Q: What surface of the target does this binder cover?

A: The target is a CBS domain protein from Nitrosopumilaceae. The binder, an antibody Fv, is modelled across helices, strands and loops, where acidic side chains and lysines mingle with nonpolar patches.

Q: Here is the target sequence: MSDSEKTKISINNFMTRNIKSIQSNTSVKDASKIMYESHIPSLVVQDSEEILGIVTYEDIAVALTIYENKPETEIKEIMSSPIISVKSDASILDAVELMLAKKIHELPVIDDGKIKGIISSTDLIVLLSMINEEHLYEVVRGQISK

And here is the starting antibody: VH: QVQLKESGPGLVAPSQSLSITCTVSGFSLKDRGINWVRQPPGKGLEWLGMIITERKKRYNSALKSRLSISKDNSKSQVFLKMNSLHTDDTARYYCARLYNNAMKYWGQGTTLTVSS VL: DIQMTQSPASLSASVGETVTITCRASGNIFGSLAWYQQKQGKSPQLLVYYGDNLADGVPSRFSGSGSGTQYSLKINSLQPEDFGSYYCQHYFTEFYTFGGGTKLEIK

Computed backbone of the complex, before any changes:
Amino acid sequence: MSDSEKTKISINNFMTRNIKSIQSNTSVKDASKIMYESHIPSLVVQDSEEILGIVTYEDIAVALTIYENKPETEIKEIMSSPIISVKSDASILDAVELMLAKKIHELPVIDDGKIKGIISSTDLIVLLSMINEEHLYEVVRGQISK
Amino acid sequence: QVQLKESGPGLVAPSQSLSITCTVSGFSLKDRGINWVRQPPGKGLEWLGMIITERKKRYNSALKSRLSISKDNSKSQVFLKMNSLHTDDTARYYCARLYNNAMKYWGQGTTLTVSS
Amino acid sequence: DIQMTQSPASLSASVGETVTITCRASGNIFGSLAWYQQKQGKSPQLLVYYGDNLADGVPSRFSGSGSGTQYSLKINSLQPEDFGSYYCQHYFTEFYTFGGGTKLEIK
Repeated sequence: MSDSEKTKISINNFMTRNIKSIQSNTSVKDASKIMYESHIPSLVVQDSEEILGIVTYEDIAVALTIYENKPETEIKEIMSSPIISVKSDASILDAVELMLAKKIHELPVIDDGKIKGIISSTDLIVLLSMINEEHLYEVVRGQISK
Repeated sequence: QVQLKESGPGLVAPSQSLSITCTVSGFSLKDRGINWVRQPPGKGLEWLGMIITERKKRYNSALKSRLSISKDNSKSQVFLKMNSLHTDDTARYYCARLYNNAMKYWGQGTTLTVSS
Repeated sequence: DIQMTQSPASLSASVGETVTITCRASGNIFGSLAWYQQKQGKSPQLLVYYGDNLADGVPSRFSGSGSGTQYSLKINSLQPEDFGSYYCQHYFTEFYTFGGGTKLEIK
């Protein structure tokens, strides 16, 4: 049996299900407007049923400042691709490890080739708020699995 | 529908350079990236590299000093260039396009023989 | 990069049998794994993506499973058209590494 049985709290209960998708030919300007007006930090980029990538505020900032792309630039040119994702039955630990390994804060959740939601560092912070200081200290020390 | 076709020189002498062209149809190269994979006779598949944009390319680390991938979006063509050929480079060369991160669409492949 | 160890290298089985091919990754690939079938003289064909998603048009006797570092392709009720070579491939890192392949031969 894997160690995941000892720490298996599935991301399915914690991910954001109300996600927004845009088409790959959406401009950076329009993508930014959607993110701002919806108060969301990322968008899934999807053409029909094909999931292509994710775009974040960081991607947009780098594109506009470092690479000096214009606001009319299509999102497919600047998005994070190929997409990095987890399945909905992944453990919280798997999601954390992946976020750390890839240095990302927004992780799409994909089952059967379809977007189910996004899990974020904020969602993980909410989870941590459920743990008192003594319990968190024991988790850090590796005692909680016992 | 989505189609890819490789074309190349067929036979090349050692120490020369190779250029293989992948011609695509049914999608725009501005919209999708292309992978290169080769298969020596009787052996397995070896990933060579990928081009997504001219600024976003990936190469097999063992081969990267000899490989270059480029594209011409207006001609719907992707180019694999390899320098300093040797007989171990004899293989069938494929281009492929991703769908949901897996190589769903493949060309028929083109055979390169490196022989003196 | 992450190495893929595919086993067995070759396998003989009779029509109607169930076979399992495995791949082990040298590190966690988080389900970022595909399986391909290649018949003699043909291009590879996608069977499975994301570890366990069956590609369109692939018979339901094929299934993928696994997580972390261990992944399997299972073929139930083997048919004559299933012989050929099978490859796993991860796409987790910047390098899309194939396993060594499994040659499936019908007895």

How should I read the outcomes?

A: Structures and outcomes alike are computed predictions, not assay measurements. Numbering runs sequentially along each chain rather than following an antibody scheme. Residues without a heavy-chain or light-chain label belong to the target.

Q: Is binding preserved, improved or reduced following heavy-chain Asn101 to Leu?

A: Greatly reduced, by prediction. This CDR-H3 asparagine hydrogen-bonds to the backbone of target Ile83, whereas the mutant cannot be placed reliably. A bulkier nonpolar side chain may fit poorly against that backbone. The starting design remains the running best.

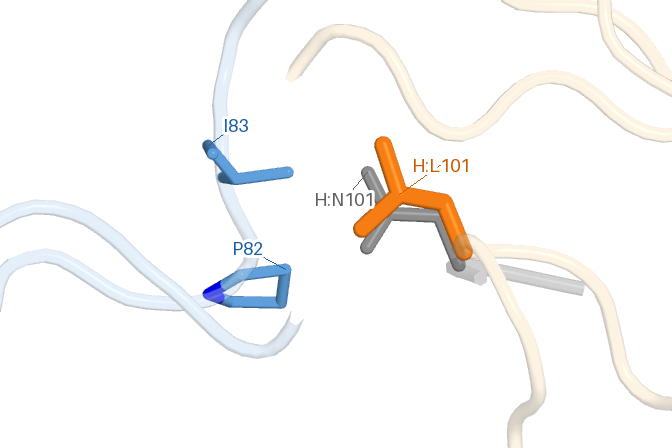
Heavy-chain Asn101 to Leu beside target Pro82 and Ile83, with the old side chain gray, the new one orange and target residues blue. Only one of the repeated predictions is pictured each time, with dashes for its possible hydrogen bonds; only those that persist from model to model count as bonds in the text.

Q: Would heavy-chain Tyr99 to Thr hurt how the binder sticks?

A: Yes, it's predicted to hurt. The CDR-H3 ring rests against target Glu50, which the shorter threonine hardly reaches. Light-chain Tyr50 also loses its contacts with Lys87 and Ile110, suggesting that the ring helps seat the wider interface. Tyrosine stays.

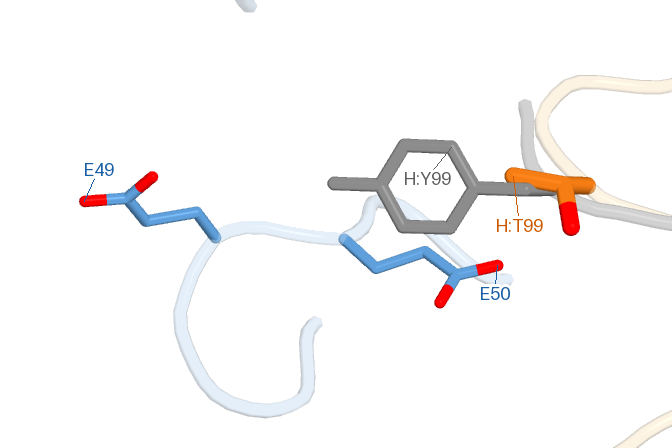
Heavy-chain Tyr99 to Thr, with target Glu49 and Glu50.

Q: Tell me if heavy-chain Lys56 to His compromises binding.

A: Yes, predicted binding is compromised, so lysine stays. Either side chain at this CDR-H2 position only grazes the target around Met79 and Ser81, and light-chain Tyr49 gains contact with Gly113. These contacts don't explain the decline.

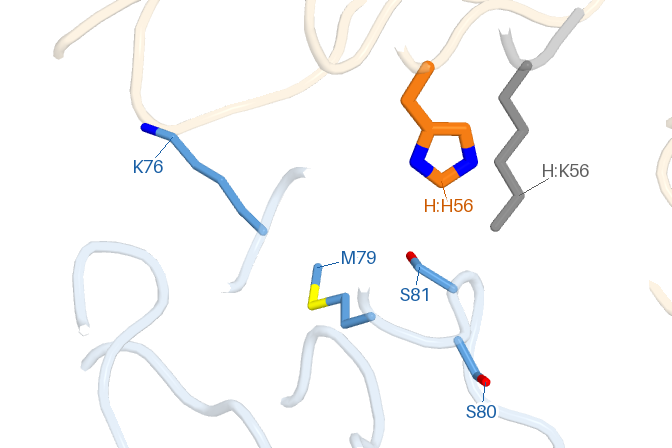
Heavy-chain Lys56 to His, with target Lys76, Met79, Ser80 and Ser81.

Q: How does binding fare following heavy-chain Lys30 to Trp?

A: It's predicted to be preserved. The CDR-H1 lysine skims target Lys76 and Glu77, while tryptophan lies against Lys76. Heavy-chain Asp31 adds a hydrogen bond to Ser24, and heavy-chain Ile52 meets Ser81. The extra contacts bring no clear benefit, and the mutation is dropped.

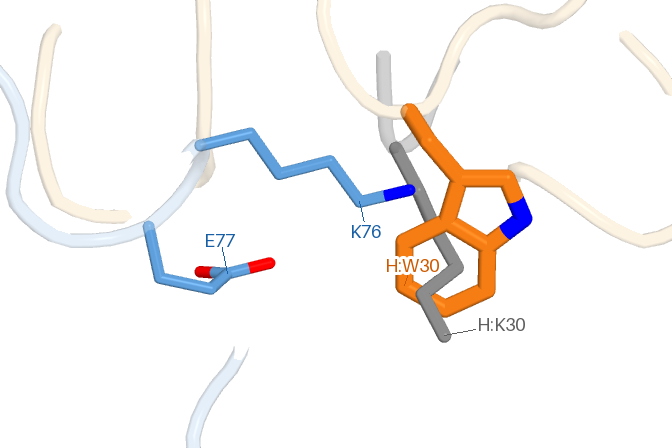
Heavy-chain Lys30 to Trp, with target Lys76 and Glu77.

Q: Would heavy-chain Gly33 to Ile hurt?

A: No, it's predicted to help, actually. The CDR-H1 glycine has no consistent target contact, but isoleucine packs against Pro82. Covering that nonpolar ring plausibly explains the gain. This mutant becomes the running best.

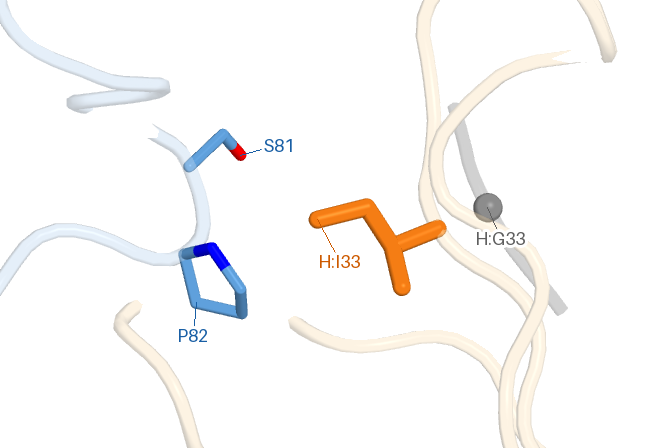
Heavy-chain Gly33 to Ile, with target Ser81 and Pro82.

Q: Tell me if light-chain Ser32 to His compromises binding.

A: It doesn't; it strengthens predicted binding and is carried forward. The CDR-L1 serine makes no lasting contact, whereas histidine packs against target Ile84 and hydrogen-bonds to the Ser85 backbone. A ring with polar nitrogens seems suited to doing both. Packing also appears between heavy-chain Leu98 and Pro82, light-chain Tyr50 and Lys87, and light-chain Phe92 and Ile84.

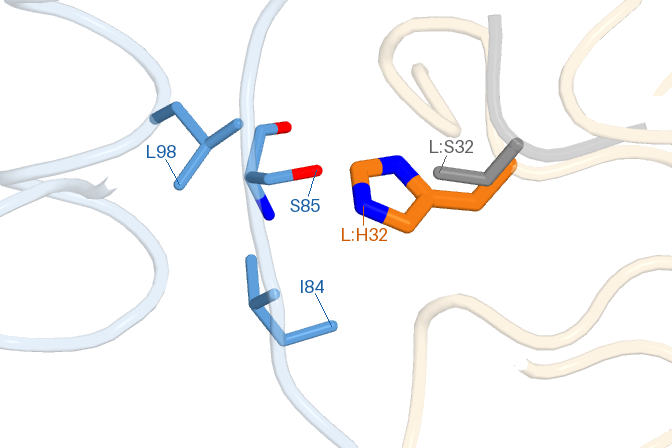
Light-chain Ser32 to His, with target Ile84, Ser85 and Leu98.

Q: Is binding preserved, improved or reduced with heavy-chain Arg32 to Tyr?

A: Reduced, in the prediction. Tyrosine still leans on target Glu50 but gives up this CDR-H1 arginine's salt bridges to Asp47 and Glu50. Heavy-chain Asp31 also loses its bridge to Lys76. The acidic patch probably prefers a positive partner, and arginine stays.

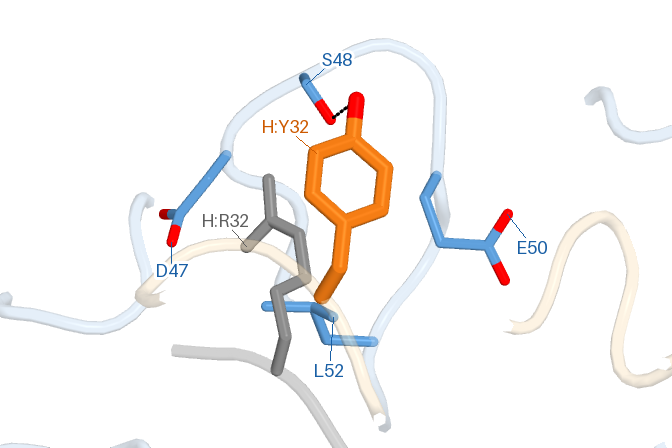
Heavy-chain Arg32 to Tyr, with target Asp47, Ser48, Glu50 and Leu52.

Q: Would heavy-chain Leu98 to Pro weaken the binder's hold?

A: No, no real effect is predicted. The CDR-H3 leucine's packing against target Pro82 gives way to a faint touch on Glu50, so that packing appears dispensable. The running best is unchanged.

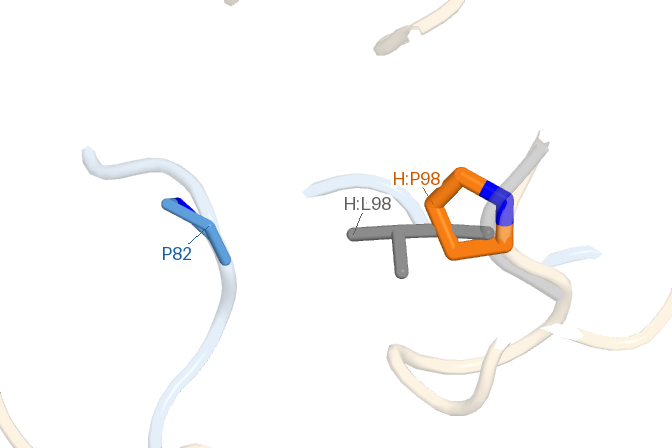
Heavy-chain Leu98 to Pro, with target Pro82.

Q: Does heavy-chain Lys56 to Gln compromise binding?

A: No, predicted binding is intact. In the running best, this lysine hydrogen-bonds to the backbone of target Met79. Glutamine keeps that bond, reaches the Lys76 backbone and rests on Glu77. The charge seems unnecessary here, but with no clear gain, lysine stays.

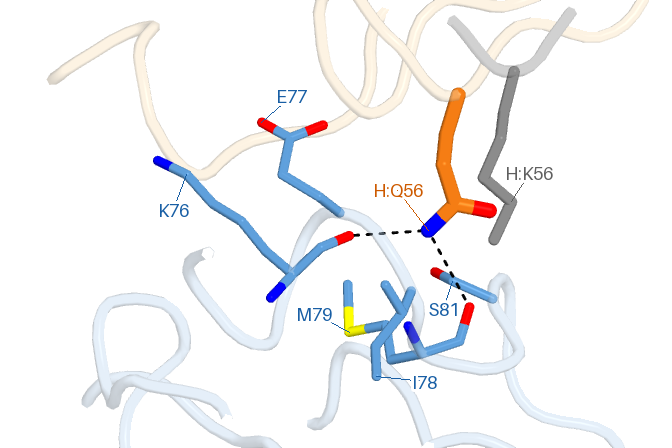
Heavy-chain Lys56 to Gln, with target Lys76, Glu77, Ile78, Met79 and Ser81.

Q: What happens to binding with heavy-chain Asp31 to Ser, Thr53 to Ala and Arg58 to Lys together?

A: It's predicted to improve, and all three enter the running best. In CDR-H1, the aspartate bridges to target Lys76 but sits near the like-charged Asp47; serine instead touches Asp47 and hydrogen-bonds to it. In CDR-H2, alanine contacts Lys76 as well as the threonine's partner, Glu77. The new lysine bonds to the backbone of Ser81, a residue the arginine only brushes.

Heavy-chain Glu54 and Arg55 gain backbone hydrogen bonds with target Glu77, while heavy-chain Arg32 loses its Asp47 bridge and heavy-chain Ile33 its Pro82 packing. Less charge repulsion and a closer CDR-H2 fit may both contribute, but no single mutation can be credited.

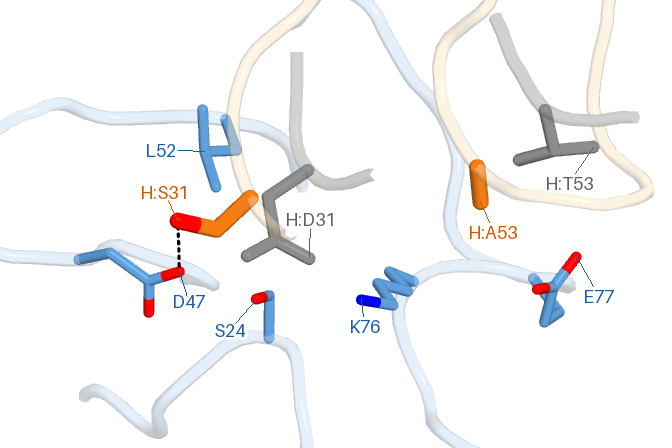
Heavy-chain Asp31 to Ser and Thr53 to Ala, with target Ser24, Asp47, Leu52, Lys76 and Glu77.

Q: Would heavy-chain Lys30 to Gly hurt?

A: No, little change is expected. A backbone hydrogen bond with target Lys76 fades to a glancing contact. Meanwhile heavy-chain Ser31 bonds to Ser24 and heavy-chain Arg32 regains its Asp47 bridge, perhaps compensating, though both lose some packing. The mutation isn't kept.

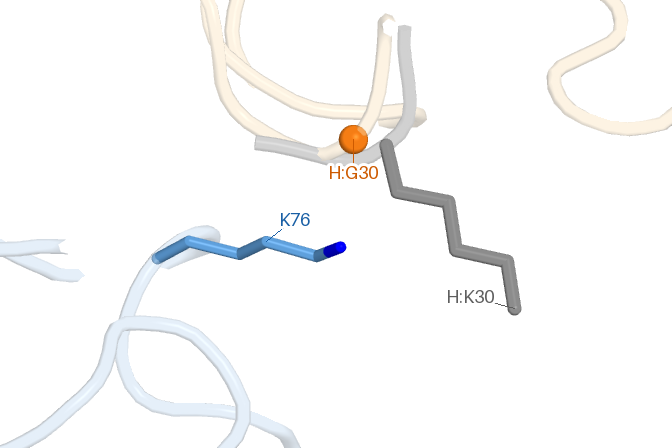
Heavy-chain Lys30 to Gly, with target Lys76.

Q: Tell me if combining light-chain Phe92 to Asp, Thr93 to Val and Tyr96 to Trp compromises binding.

A: No, modelled binding is intact. In CDR-L3, aspartate trades the phenylalanine's packing against target Ile84, Leu98 and Lys102 for a salt bridge to Lys102. Valine packs against Ile84, where threonine only skims Lys102, and tryptophan covers Pro82 as tyrosine does. Light-chain His32 also picks up Leu98. Gains and losses may cancel, and the running best stands.

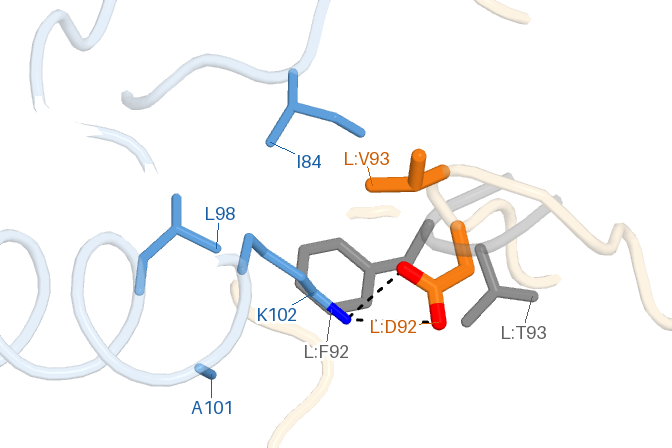
Light-chain Phe92 to Asp and Thr93 to Val, with target Ile84, Leu98, Ala101 and Lys102.

Q: Is binding preserved, improved or reduced following light-chain Thr93 to Asp?

A: Preserved, by prediction. Both side chains scarcely reach target Lys102, so the nearby opposite charge yields no salt bridge. Threonine stays.

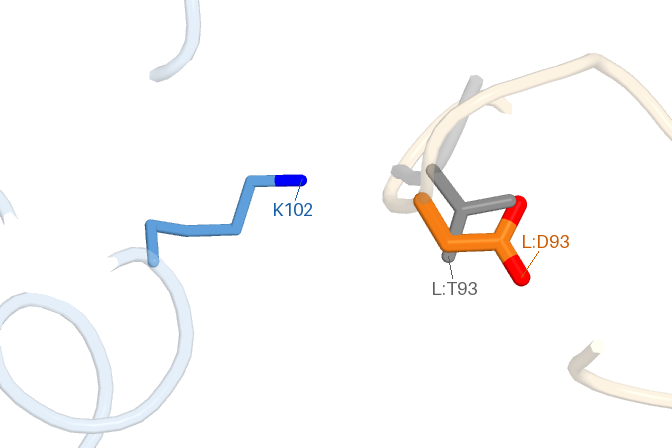
Light-chain Thr93 to Asp, with target Lys102.

Q: Would heavy-chain Ala53 to Tyr hurt how the binder sticks?

A: Yes, it's predicted to hurt. Alanine sits against target Lys76 and Glu77, and tyrosine against Lys76 and Met79. Despite some gains nearby, heavy-chain Ile52 loses Ser81 and heavy-chain Arg55 loses its backbone bond with Glu77. The large ring may displace CDR-H2, and alanine stays.

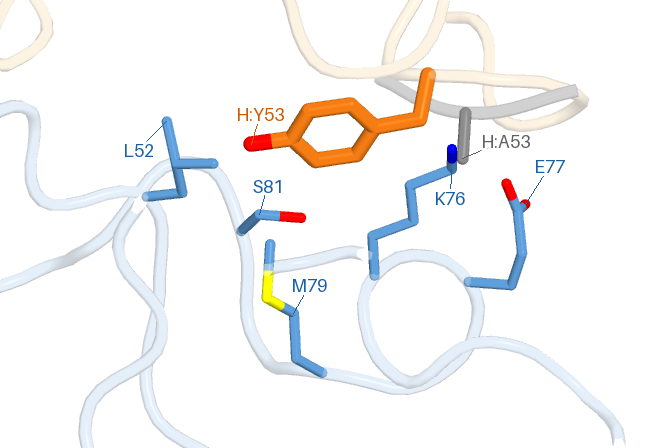
Heavy-chain Ala53 to Tyr, with target Leu52, Lys76, Glu77, Met79 and Ser81.

Q: Does heavy-chain Tyr99 to Phe, together with light-chain His32 to Ile and Tyr96 to Arg, compromise binding?

A: Yes, predicted binding is severely compromised, and none is kept. Phenylalanine retains the contact with target Glu50. Isoleucine keeps Ile84 but cannot make histidine's bond to the Ser85 backbone, and arginine largely abandons the tyrosine's packing against Pro82. Hydrogen bonds from heavy-chain Lys58 to Ser81 and light-chain Asn53 to Asp112 also vanish, though other contacts form. The light-chain mutations look more disruptive, but the blame can't be separated.

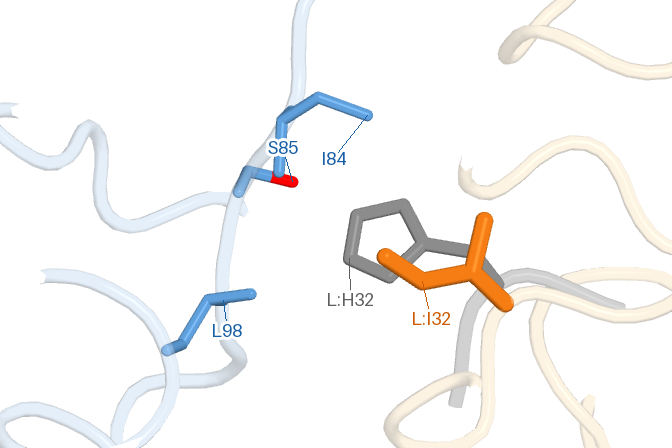
Light-chain His32 to Ile, with target Ile84, Ser85 and Leu98.

Q: How does binding fare following heavy-chain Asn101 to Thr?

A: It's predicted to be preserved, although threonine only grazes target Pro82 and Ile83 and loses the backbone hydrogen bond. That suggests leucine's trouble here comes from its bulk or nonpolar character more than from the missing bond. Asparagine stays.

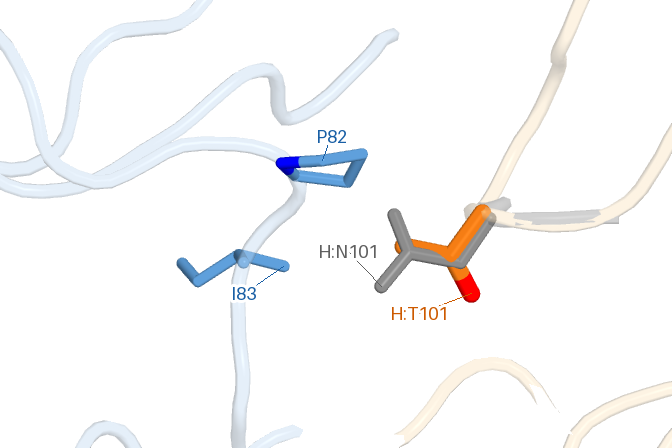
Heavy-chain Asn101 to Thr, with target Pro82 and Ile83.

Q: Which design comes out best overall?

A: The one carrying heavy-chain Asp31 to Ser, Gly33 to Ile, Thr53 to Ala and Arg58 to Lys, plus light-chain Ser32 to His. Its modelled interface is confident, and its predicted binding is far better than the starting design's.

Its sequence is: VH: QVQLKESGPGLVAPSQSLSITCTVSGFSLKSRIINWVRQPPGKGLEWLGMIIAERKKKYNSALKSRLSISKDNSKSQVFLKMNSLHTDDTARYYCARLYNNAMKYWGQGTTLTVSS VL: DIQMTQSPASLSASVGETVTITCRASGNIFGHLAWYQQKQGKSPQLLVYYGDNLADGVPSRFSGSGSGTQYSLKINSLQPEDFGSYYCQHYFTEFYTFGGGTKLEIK

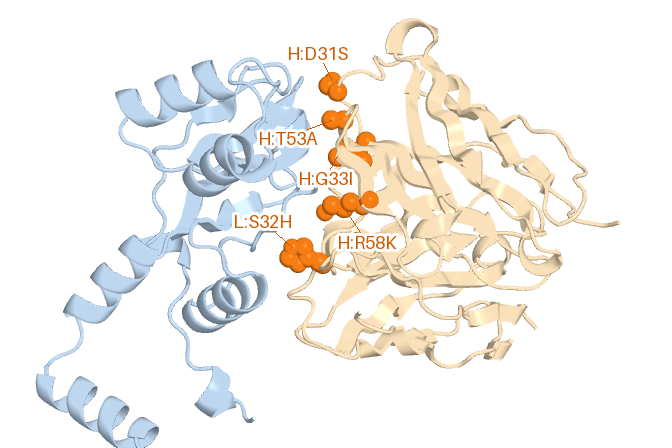
The whole final complex, with the target pale blue, the binder pale orange and side chains that differ from the start as orange spheres.

Q: What does this target want from a binder?

A: The predictions favor covering the target's Ser81 to Ser85 stretch with both packing and hydrogen bonds to its backbone. Light-chain His32 supplies both, heavy-chain Lys58 and Asn101 add bonds, and light-chain Tyr96 covers Pro82. Isoleucine is favored over glycine at heavy-chain 33, although its Pro82 contact doesn't persist.

Around target Glu50, they favor positive charge at heavy-chain 32, alongside heavy-chain Arg97, and a ring at heavy-chain 99. Small residues at heavy-chain 31 and 53 appear to suit the surface by Asp47, Lys76 and Glu77. Light-chain Phe30 on Leu98 and the CDR-L2 polar contacts with Lys87 complete the interface, though no mutation tests them.

Heavy-chain 30 and 98 and light-chain 93 look tolerant. The predictions disfavor leucine at heavy-chain 101, threonine at heavy-chain 99, tyrosine at heavy-chain 32 or 53, histidine at heavy-chain 56, and the combination that strips away both the histidine's bond to Ser85 and the aromatic cover on Pro82.